Substitutions in a nanobody against a Rhodococcus DUF3263 protein

The target is a DUF3263 domain-containing protein from Rhodococcus, and the sequence used here may be just one domain of it. Its site combines a loop rich in glycine and basic residues with the surfaces of neighbouring helices.

Target sequence: MNETNFNYMITFAKKWRHRGGGSGEDILVEFGLSQAEYFRQLQMILDERVGAASDLPPDLRHELRSICSARLLRQTPQQYSQ

Starting nanobody: EVQLQESGGGLVQAGGSLRLSCAASGRTFSINFIGWFRQAPGKEREFVAEIWWIVDLTYYADSVKGRFTISRDNAKNTVYLQMNSLKPEDTAVYYCAADDGDNYALAYWGQGTQVTVSS

The two are predicted to dock like this:
């Protein structure tokens, strides 16, 4: 995956950031990736500031990064906690 | 199947406040986030605010930051939108919407509640 594809992933994330970060179906159509793989790659792109991620305003980077963390987490029912 | 029901809309003077409610029923345990959207006559529906169900994330449109607050009451499966310092530009039908759970796609919409802010 080159920087052009990383830039498209960032553009998609910005477009859908207020709709949960993008639907799984749209992610599959646009990138051929599972939801988990898309957000894992987006998280890496944001953390390493690759391509267009290096120029993101800090507030926007934080917002997108928080969405990645939320989308990668599974909900954990309390029935087996501790 | 999730059902959403908005309430709390009405007529208010500029500078006033309203609190909208979005009551969720049905299979609500699968919802990841609920958002508020609004549509003024002749305009496209626009994002207002959203709250994530399990994680501590909220987001606001720039036009409402500092004036509107989204919150939730998990025991009642209800999301609230506290709207302060209302302006005529906030006049719209307000909708709440929830995702489908599996794909994070907005799938369930309420019928809307009218908010009218008079100058």
């Amino acid at each position: 995956m080159n920087e052009t594809n990383f830039n498209y992933m960032i553009t998609f994330a910005k477009k859908w950031r207020h709709r949960g970060g993008g639907s799984g179906e749209d992610i599959l159509v646009e990138f051929g990736l599972s939801q988990a793989e898309y957000f894992r790659q987006l998280q890496m792109i944001l953390d390493e500031r690759v391509g267009a991620a290096s120029d993101l305003p800090p507030d926007l980077r934080h917002e997108l990064r928080s969405i990645c963390s939320a989308r990668l987490l599974r909900q954990t029912p309390q029935q087996y906690s501790q | 199947e999730v059902q959403l029901q908005e309430s709390g809309g009405g007529l208010v003077q500029a500078g006033g406040s309203l609190r909208l409610s979005c009551a969720a029923s049905g299979r609500t345990f699968s919802i990841n986030f609920i958002g508020w959207f609004r549509q003024a006559p002749g305009k496209e529906r626009e994002f207002v605010a959203e709250i994530w169900w399990i994680v501590d994330l909220t987001y606001y449109a720039d036009s409402v930051k500092g004036r509107f607050t989204i919150s939730r009451d998990n025991a009642k499966n209800t999301v609230y939108l506290q709207m302060n310092s209302l302006k005529p530009e906030d006049t719209a039908v307000y909708y709440c919407a929830a995702d489908d759970g599996d794909n994070y796609a907005l799938a369930y919409w309420g019928q809307g509640t009218q908010v009218t802010v008079s100058s």

Structures and binding changes alike come from a predictive model, not from experiments. Residues are numbered sequentially along each chain, not by an antibody scheme.

In the starting model, the nanobody's F33, F37 and L106 gather around target R19, while its F47 and E50 meet target H18. From CDR2, W52 bridges target G20, A70 and R71, and V55, L57 and Y59 line the helix bearing target E63 through A70. From CDR3, D102, N103 and Y104 reach target Q35, G24 and R71, respectively. Every substitution is in the nanobody, and each candidate is made from the running best and compared with it.

What happens with D102→S and Y104→N, both in CDR3? The result is a large predicted loss. D102 has a backbone hydrogen bond to target Q35, and the Y104 ring lies against target R71. Asparagine offers much less surface to an arginine, which may matter, but the candidate has no reliable modelled position in which to check this.

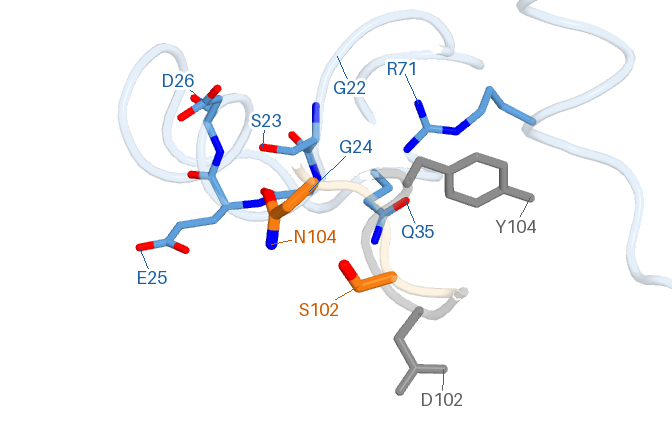
Y104→N and D102→S on the earlier pose near target Q35 and R71, with old side chains gray, new ones orange and target residues blue. Each close-up shows one of several predicted models, with close polar atoms joined by dashes; the discussion ignores those that don't recur across predictions.

How does I54→T in CDR2 fare alongside Y104→I? Predicted binding is far weaker. I54 has no consistent target contact to lose, so suspicion falls on replacing the flat ring beside target R71 with a branched aliphatic group. That is only an inference, since the new contacts are uncertain and both residues change together.

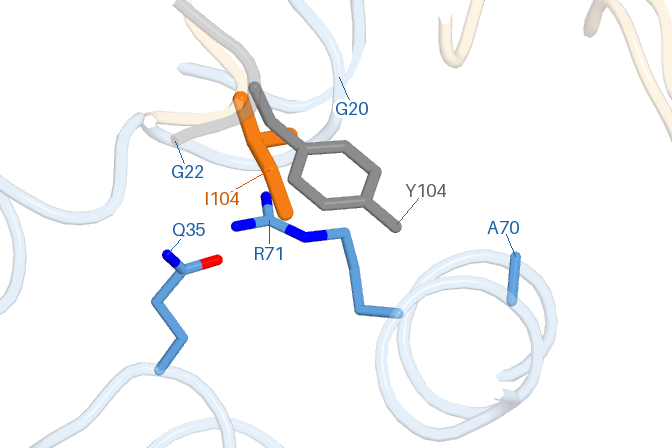
Y104→I overlaid on the earlier pose, near target A70 and R71.

What about F29→S in CDR1, with the aromatic swaps W52→Y and Y104→F? This candidate is far less likely to bind, by the model, and cannot be placed with confidence. Tyrosine may not span target G20, A70 and R71 as the larger W52 does. F29 has no steady contact but could support its own loop, and position 104 loses its hydroxyl. Any of these might contribute.

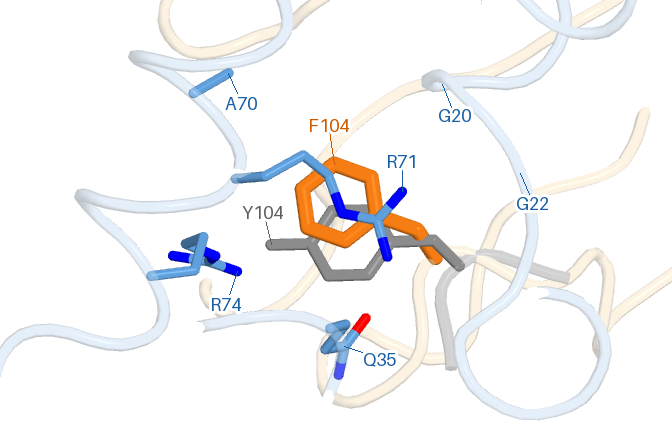
Y104→F with target G20, R71 and R74.

Where do L57→W, D102→N and Y104→R lead? They are predicted to diminish binding greatly. Originally L57 rests against target S66, D102 bonds to target Q35, and Y104 meets target R71. No dependable new arrangement emerges, but tryptophan could crowd the helix, and arginine at 104 would bring a positive charge toward another.

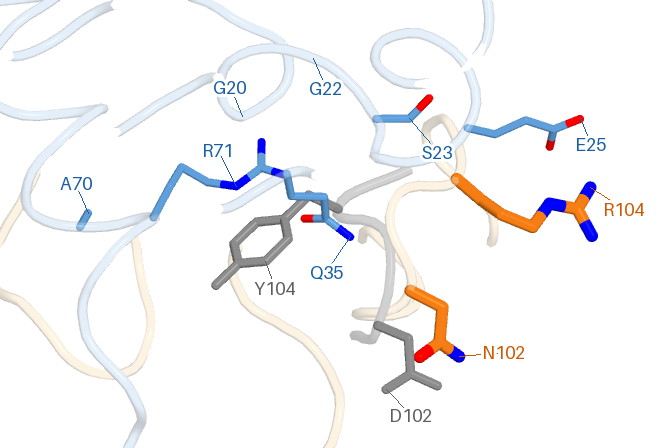
Y104→R and D102→N overlaid on the earlier pose, near target Q35 and R71.

How do the CDR1 substitutions N32→G and F33→M combine with Y104→F? Predicted binding is weaker. N32 has no regular partner, whereas F33 covers target R19 and G20, and a flexible methionine may be a poor stand-in for that ring. Glycine could also loosen CDR1. With the candidate's placement unsettled, the effect of phenylalanine beside target R71 cannot be read.

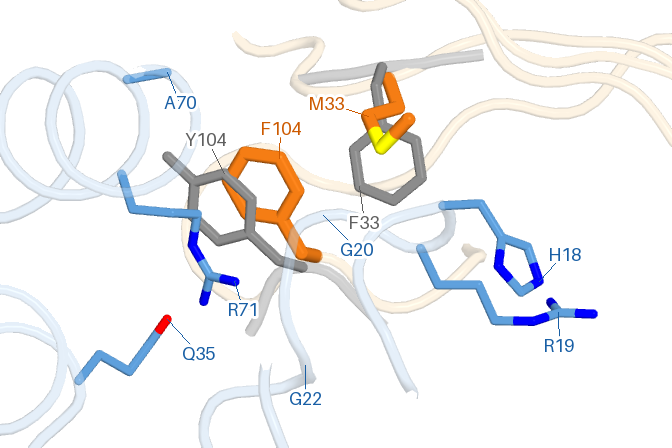
Y104→F and F33→M with target R19, G20 and R71.

What if F33→L and L106→V make two hydrophobic side chains smaller? The outcome is a predicted loss. Both original residues press against target R19, whose long side chain offers nonpolar surface as well as charge. Shrinking them plausibly loosens that fit, although the model gives no trustworthy view of the new contacts.

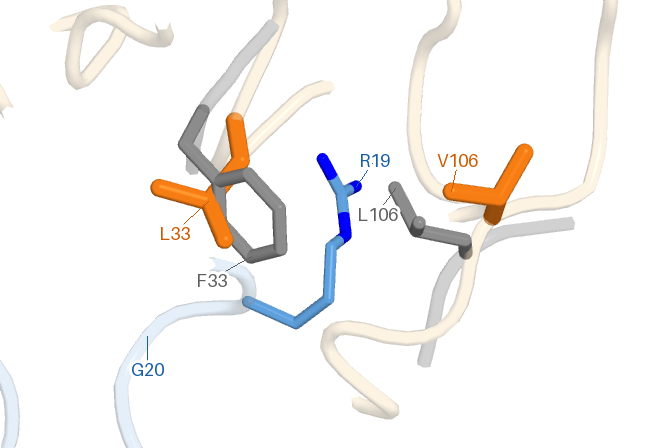
F33→L and L106→V beside target R19 and G20.

What comes of Y59→H in CDR2 with Y104→R? The pair is much less likely to bind, by the model. Y59 lies across target E63 and I67, which the smaller, more polar histidine may cover less well. Arginine at 104 again risks repelling target R71. Neither idea can be confirmed, because the binding geometry is uncertain.

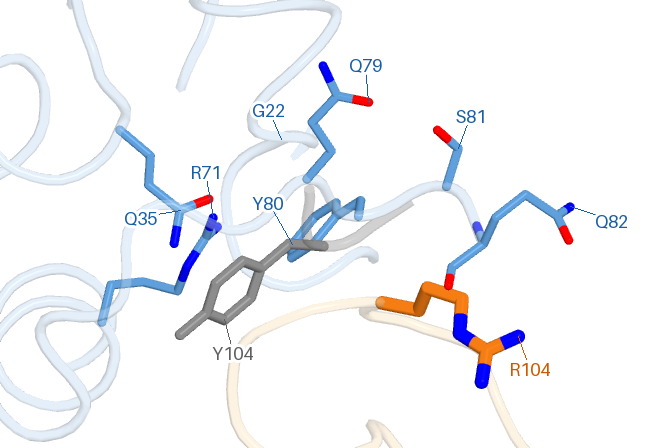
Y104→R with target Q35, R71 and Y80.

How does CDR3 take the larger side chains of Y104→W and L106→Y? They are predicted to diminish binding. The original residues sit against target R71 and R19, respectively. Aromatic rings often pair well with arginine, but these may not suit the available space. The model finds no convincing fit, and the starting design remains the running best.

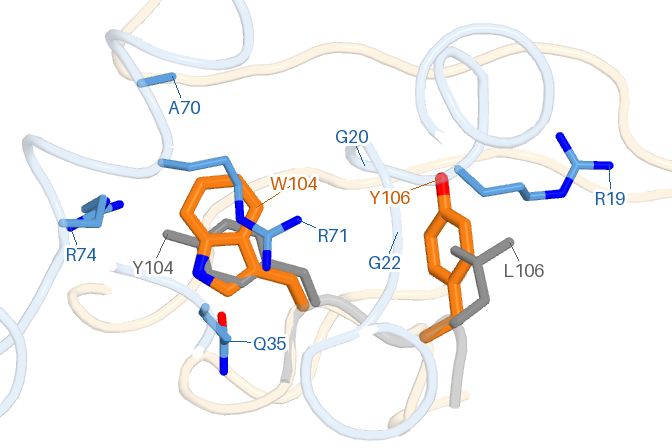
Y104→W and L106→Y with target R19, R71 and R74.

What do Y59→Q and N103→K do together? Predicted binding is about the same. Q59 keeps contact with target E63, gives up I67 and hydrogen bonds to the backbone of target R17. K103 retains the backbone-to-backbone bond with target G24, while its packing shifts to target E25, with which it forms a salt bridge. The new polar interactions may simply offset the lost packing. Neither substitution is carried forward.

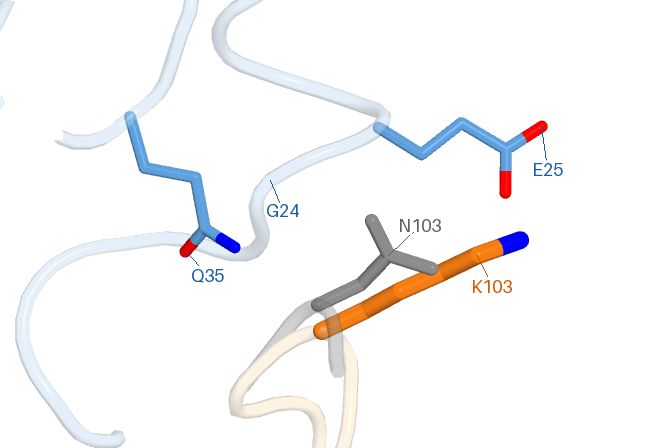
N103→K with target G24, E25 and Q35.

What is the effect of L57→D with L106→F? It is a large predicted loss. L57 supplies a nonpolar surface against target S66, where aspartate would probably pay a price for shedding water. Phenylalanine also changes the shape presented to target R19 at position 106. Without a reliable structure, the two effects cannot be separated.

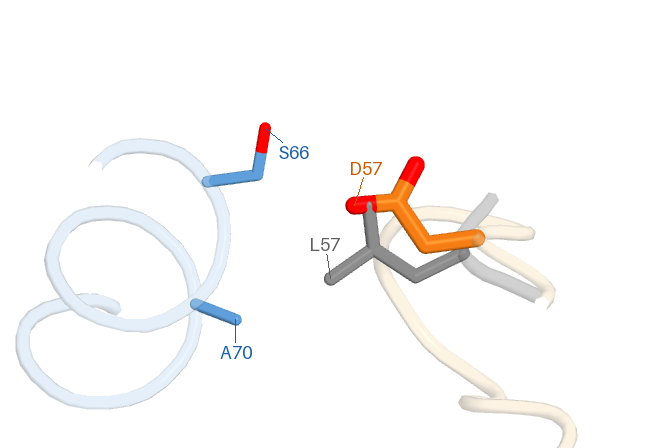
L57→D overlaid on the earlier pose, beside target S66 and A70.

How does CDR3 respond to D102→Y, N103→D and L106→I? Predicted binding is much weaker. These positions originally provide the backbone bonds to target Q35 and G24 and a contact with target R19. Changing bulk, charge placement and branching at once could reshape the loop, but the new interface is too uncertain to show a cause.

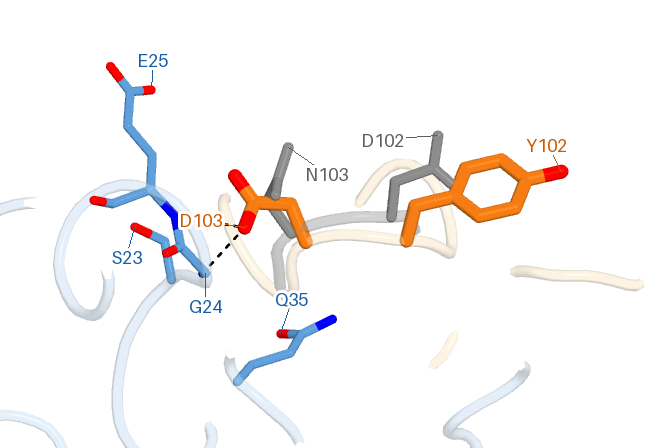
N103→D and D102→Y with target G24, E25 and Q35.

What about I54→V, D102→E and L106→M, each within its chemical class? The candidate is less likely to bind, by the model, and has no well-defined placement. I54 lacks a steady partner, so the changes facing target Q35 at 102 and target R19 at 106 are likelier causes. Preserving charge or hydrophobicity does not necessarily preserve fit.

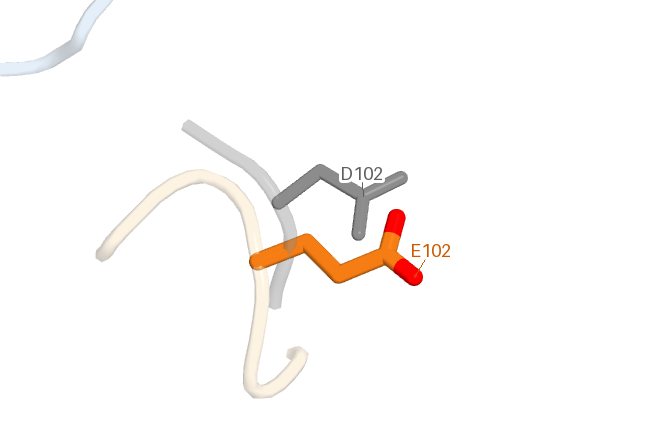
D102→E, with no target residue near enough to be drawn.

Where do F33→E, Y59→L and N103→S take the design? They bring a large predicted loss. The rings against target R19 and G20 and against target E63 and I67 both disappear, and the side chain beside target G24 shortens. Glutamate might in principle pair with target R19, but no credible complex supports that. Lost aromatic surface is a plausible explanation.

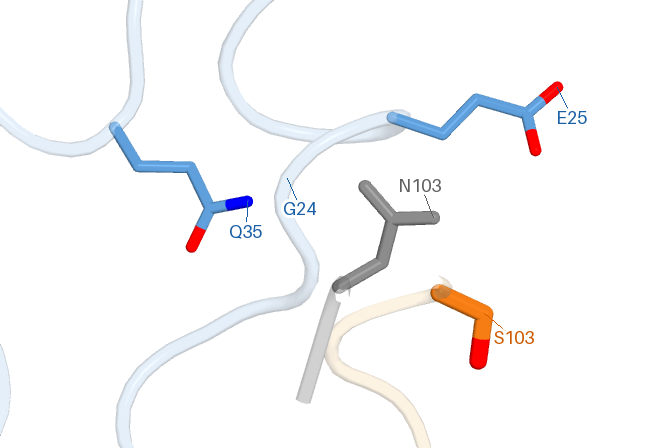
N103→S overlaid on the earlier pose, near target G24 and E25.

What follows from S30→T in CDR1 with Y104→F and A105→S in CDR3? They are predicted to boost binding, and this candidate becomes the running best. F104 keeps the contact with target R71 and also reaches target R74. The nanobody's unchanged N32 now meets R74 too, and T30 grazes it. S105, like the alanine before it, only brushes target S23.

Engaging target R74 may explain the gain, though no substitution can take sole credit. Y104→F also appears in two earlier predicted losses, so the substitutions that accompany it seem to matter.

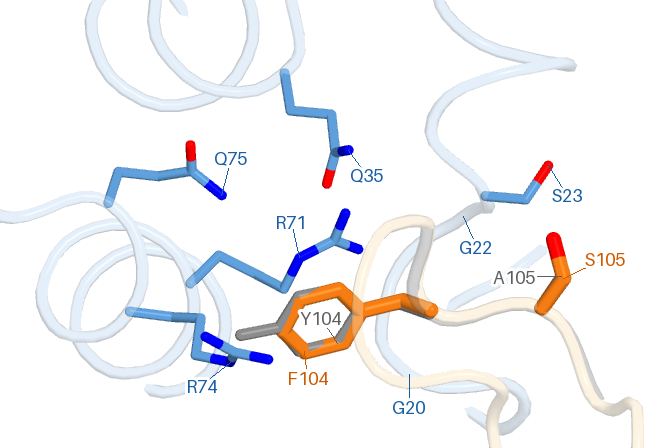
Y104→F and A105→S with target S23, R71 and R74.

On this new background, what do V55→I and N103→D do? Predicted binding is weaker, so neither is kept. I55 holds valine's contact with target A70 and adds target L73. D103 keeps its packing and backbone bond with target G24, adds contact with target S23, and makes further hydrogen bonds to the backbone of target G24 and E25. It also puts a negative charge near the E25 side chain. That repulsion or the extra bulk at 55 could be costly, but the contacts alone do not explain the loss.

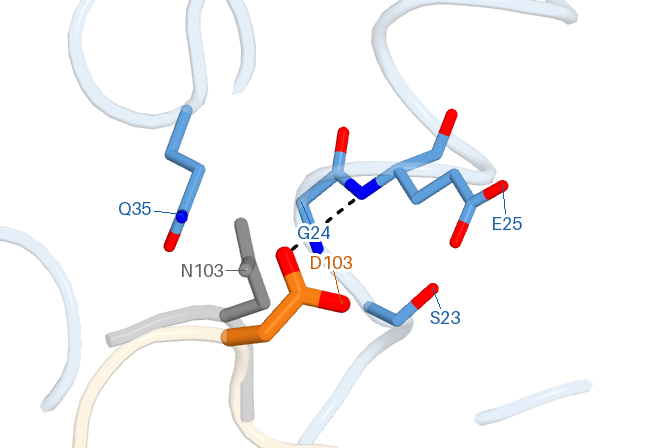
N103→D with target S23, G24 and E25.

How about L57→F with N103→S? This candidate is far less likely to bind, by the model, and its position on the target is unresolved. A rigid ring may fit against target S66 less well than leucine, while serine offers less surface to target G24. Each of the three replacements for L57 has come with a large predicted loss, though always alongside other changes.

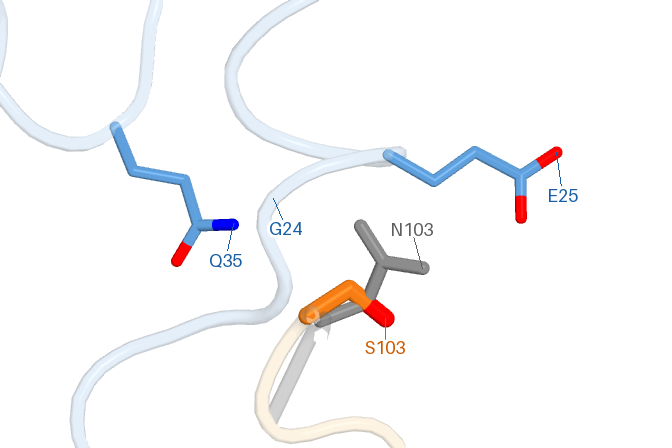
N103→S with target G24, E25 and Q35.

What happens when Y59→F accompanies N103→D? The result is a large predicted gain, and both substitutions join the running best. F59 keeps the contacts with target E63 and I67 and adds target H18, so dropping the hydroxyl may let the ring settle between helix and loop.

D103 makes the same contacts with target S23, G24 and E25 as it does when paired with V55→I, including the close approach of like charges. Aspartate is well suited to accepting hydrogen bonds from backbone NH groups at the start of a helix, which may offset the repulsion. The opposite outcomes of these two pairings point to the partner substitution, but neither Y59→F nor N103→D is tested alone.

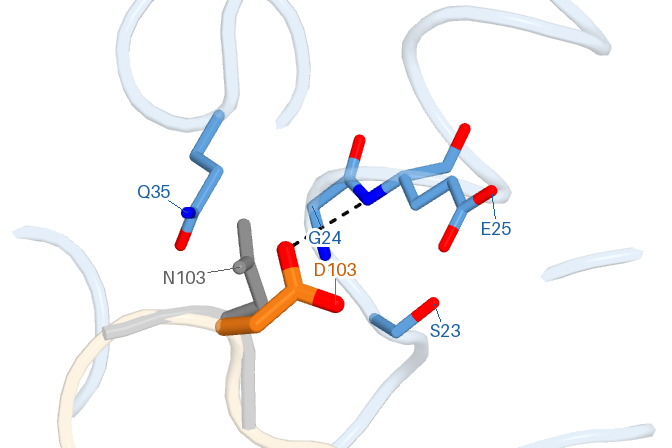
N103→D beside target S23, G24, E25 and Q35.

What do E50→D and I54→V in CDR2 do with D103→T? They are predicted to diminish binding, and the running best stands. T103 keeps only the backbone-to-backbone bond with target G24, losing aspartate's packing and additional hydrogen bonds. Light contacts also recede: E50 skims target R17 through G20 while D50 reaches just H18, and V54 still brushes target L73 and R74 but no longer Y80. The change at 103 is the most visible possible cause.

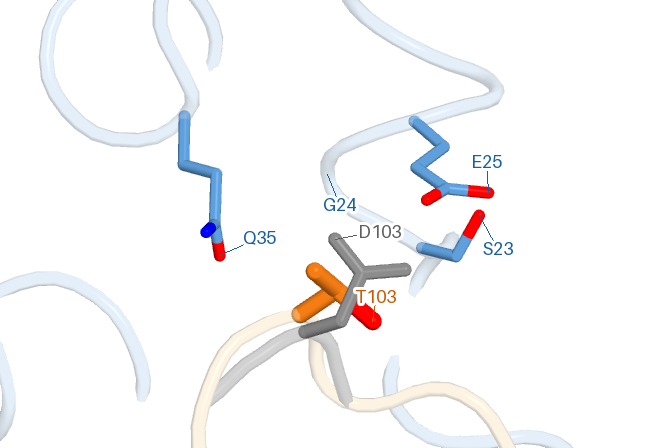
D103→T with target S23, G24 and E25.

The best design overall carries S30→T, Y59→F, N103→D, Y104→F and A105→S. Its predicted binding is far stronger than that of the start, although the modelled interface is only moderately confident.

Final nanobody: EVQLQESGGGLVQAGGSLRLSCAASGRTFTINFIGWFRQAPGKEREFVAEIWWIVDLTFYADSVKGRFTISRDNAKNTVYLQMNSLKPEDTAVYYCAADDGDDFSLAYWGQGTQVTVSS

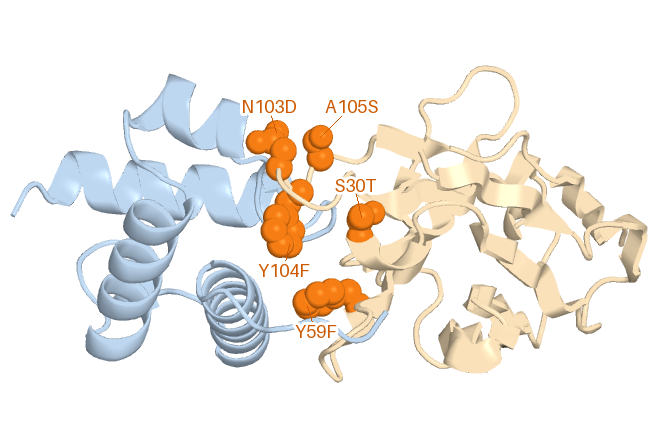
The whole final complex, with the target pale blue, the nanobody pale orange and side chains that differ from the start as orange spheres.

For this target, the predictions favor a largely aromatic surface against the basic loop and its neighbouring helix. The nanobody's F33, F37 and L106 surround target R19, F47 meets target H18, and W52 spans target G20, A70 and R71. Along the helix, they favor leucine at 57 against target S66, phenylalanine at 59 against target H18, E63 and I67, and phenylalanine at 104 against target R71 and R74. Polar anchors complete the interface: N32 hydrogen bonds to target R74, D102 makes a backbone bond to target Q35, and aspartate at 103 engages the backbone of target G24 and E25.

The predictions disfavor candidates that remove the ring at 104, replace F33, W52, L57, D102 or L106, or put serine or threonine at 103. Because the substitutions come in groups, these are patterns and not isolated effects. Extra contacts, even a salt bridge, do not guarantee a predicted gain. The favored designs keep their rings and leucines in place and make small changes to the polar groups on and around them.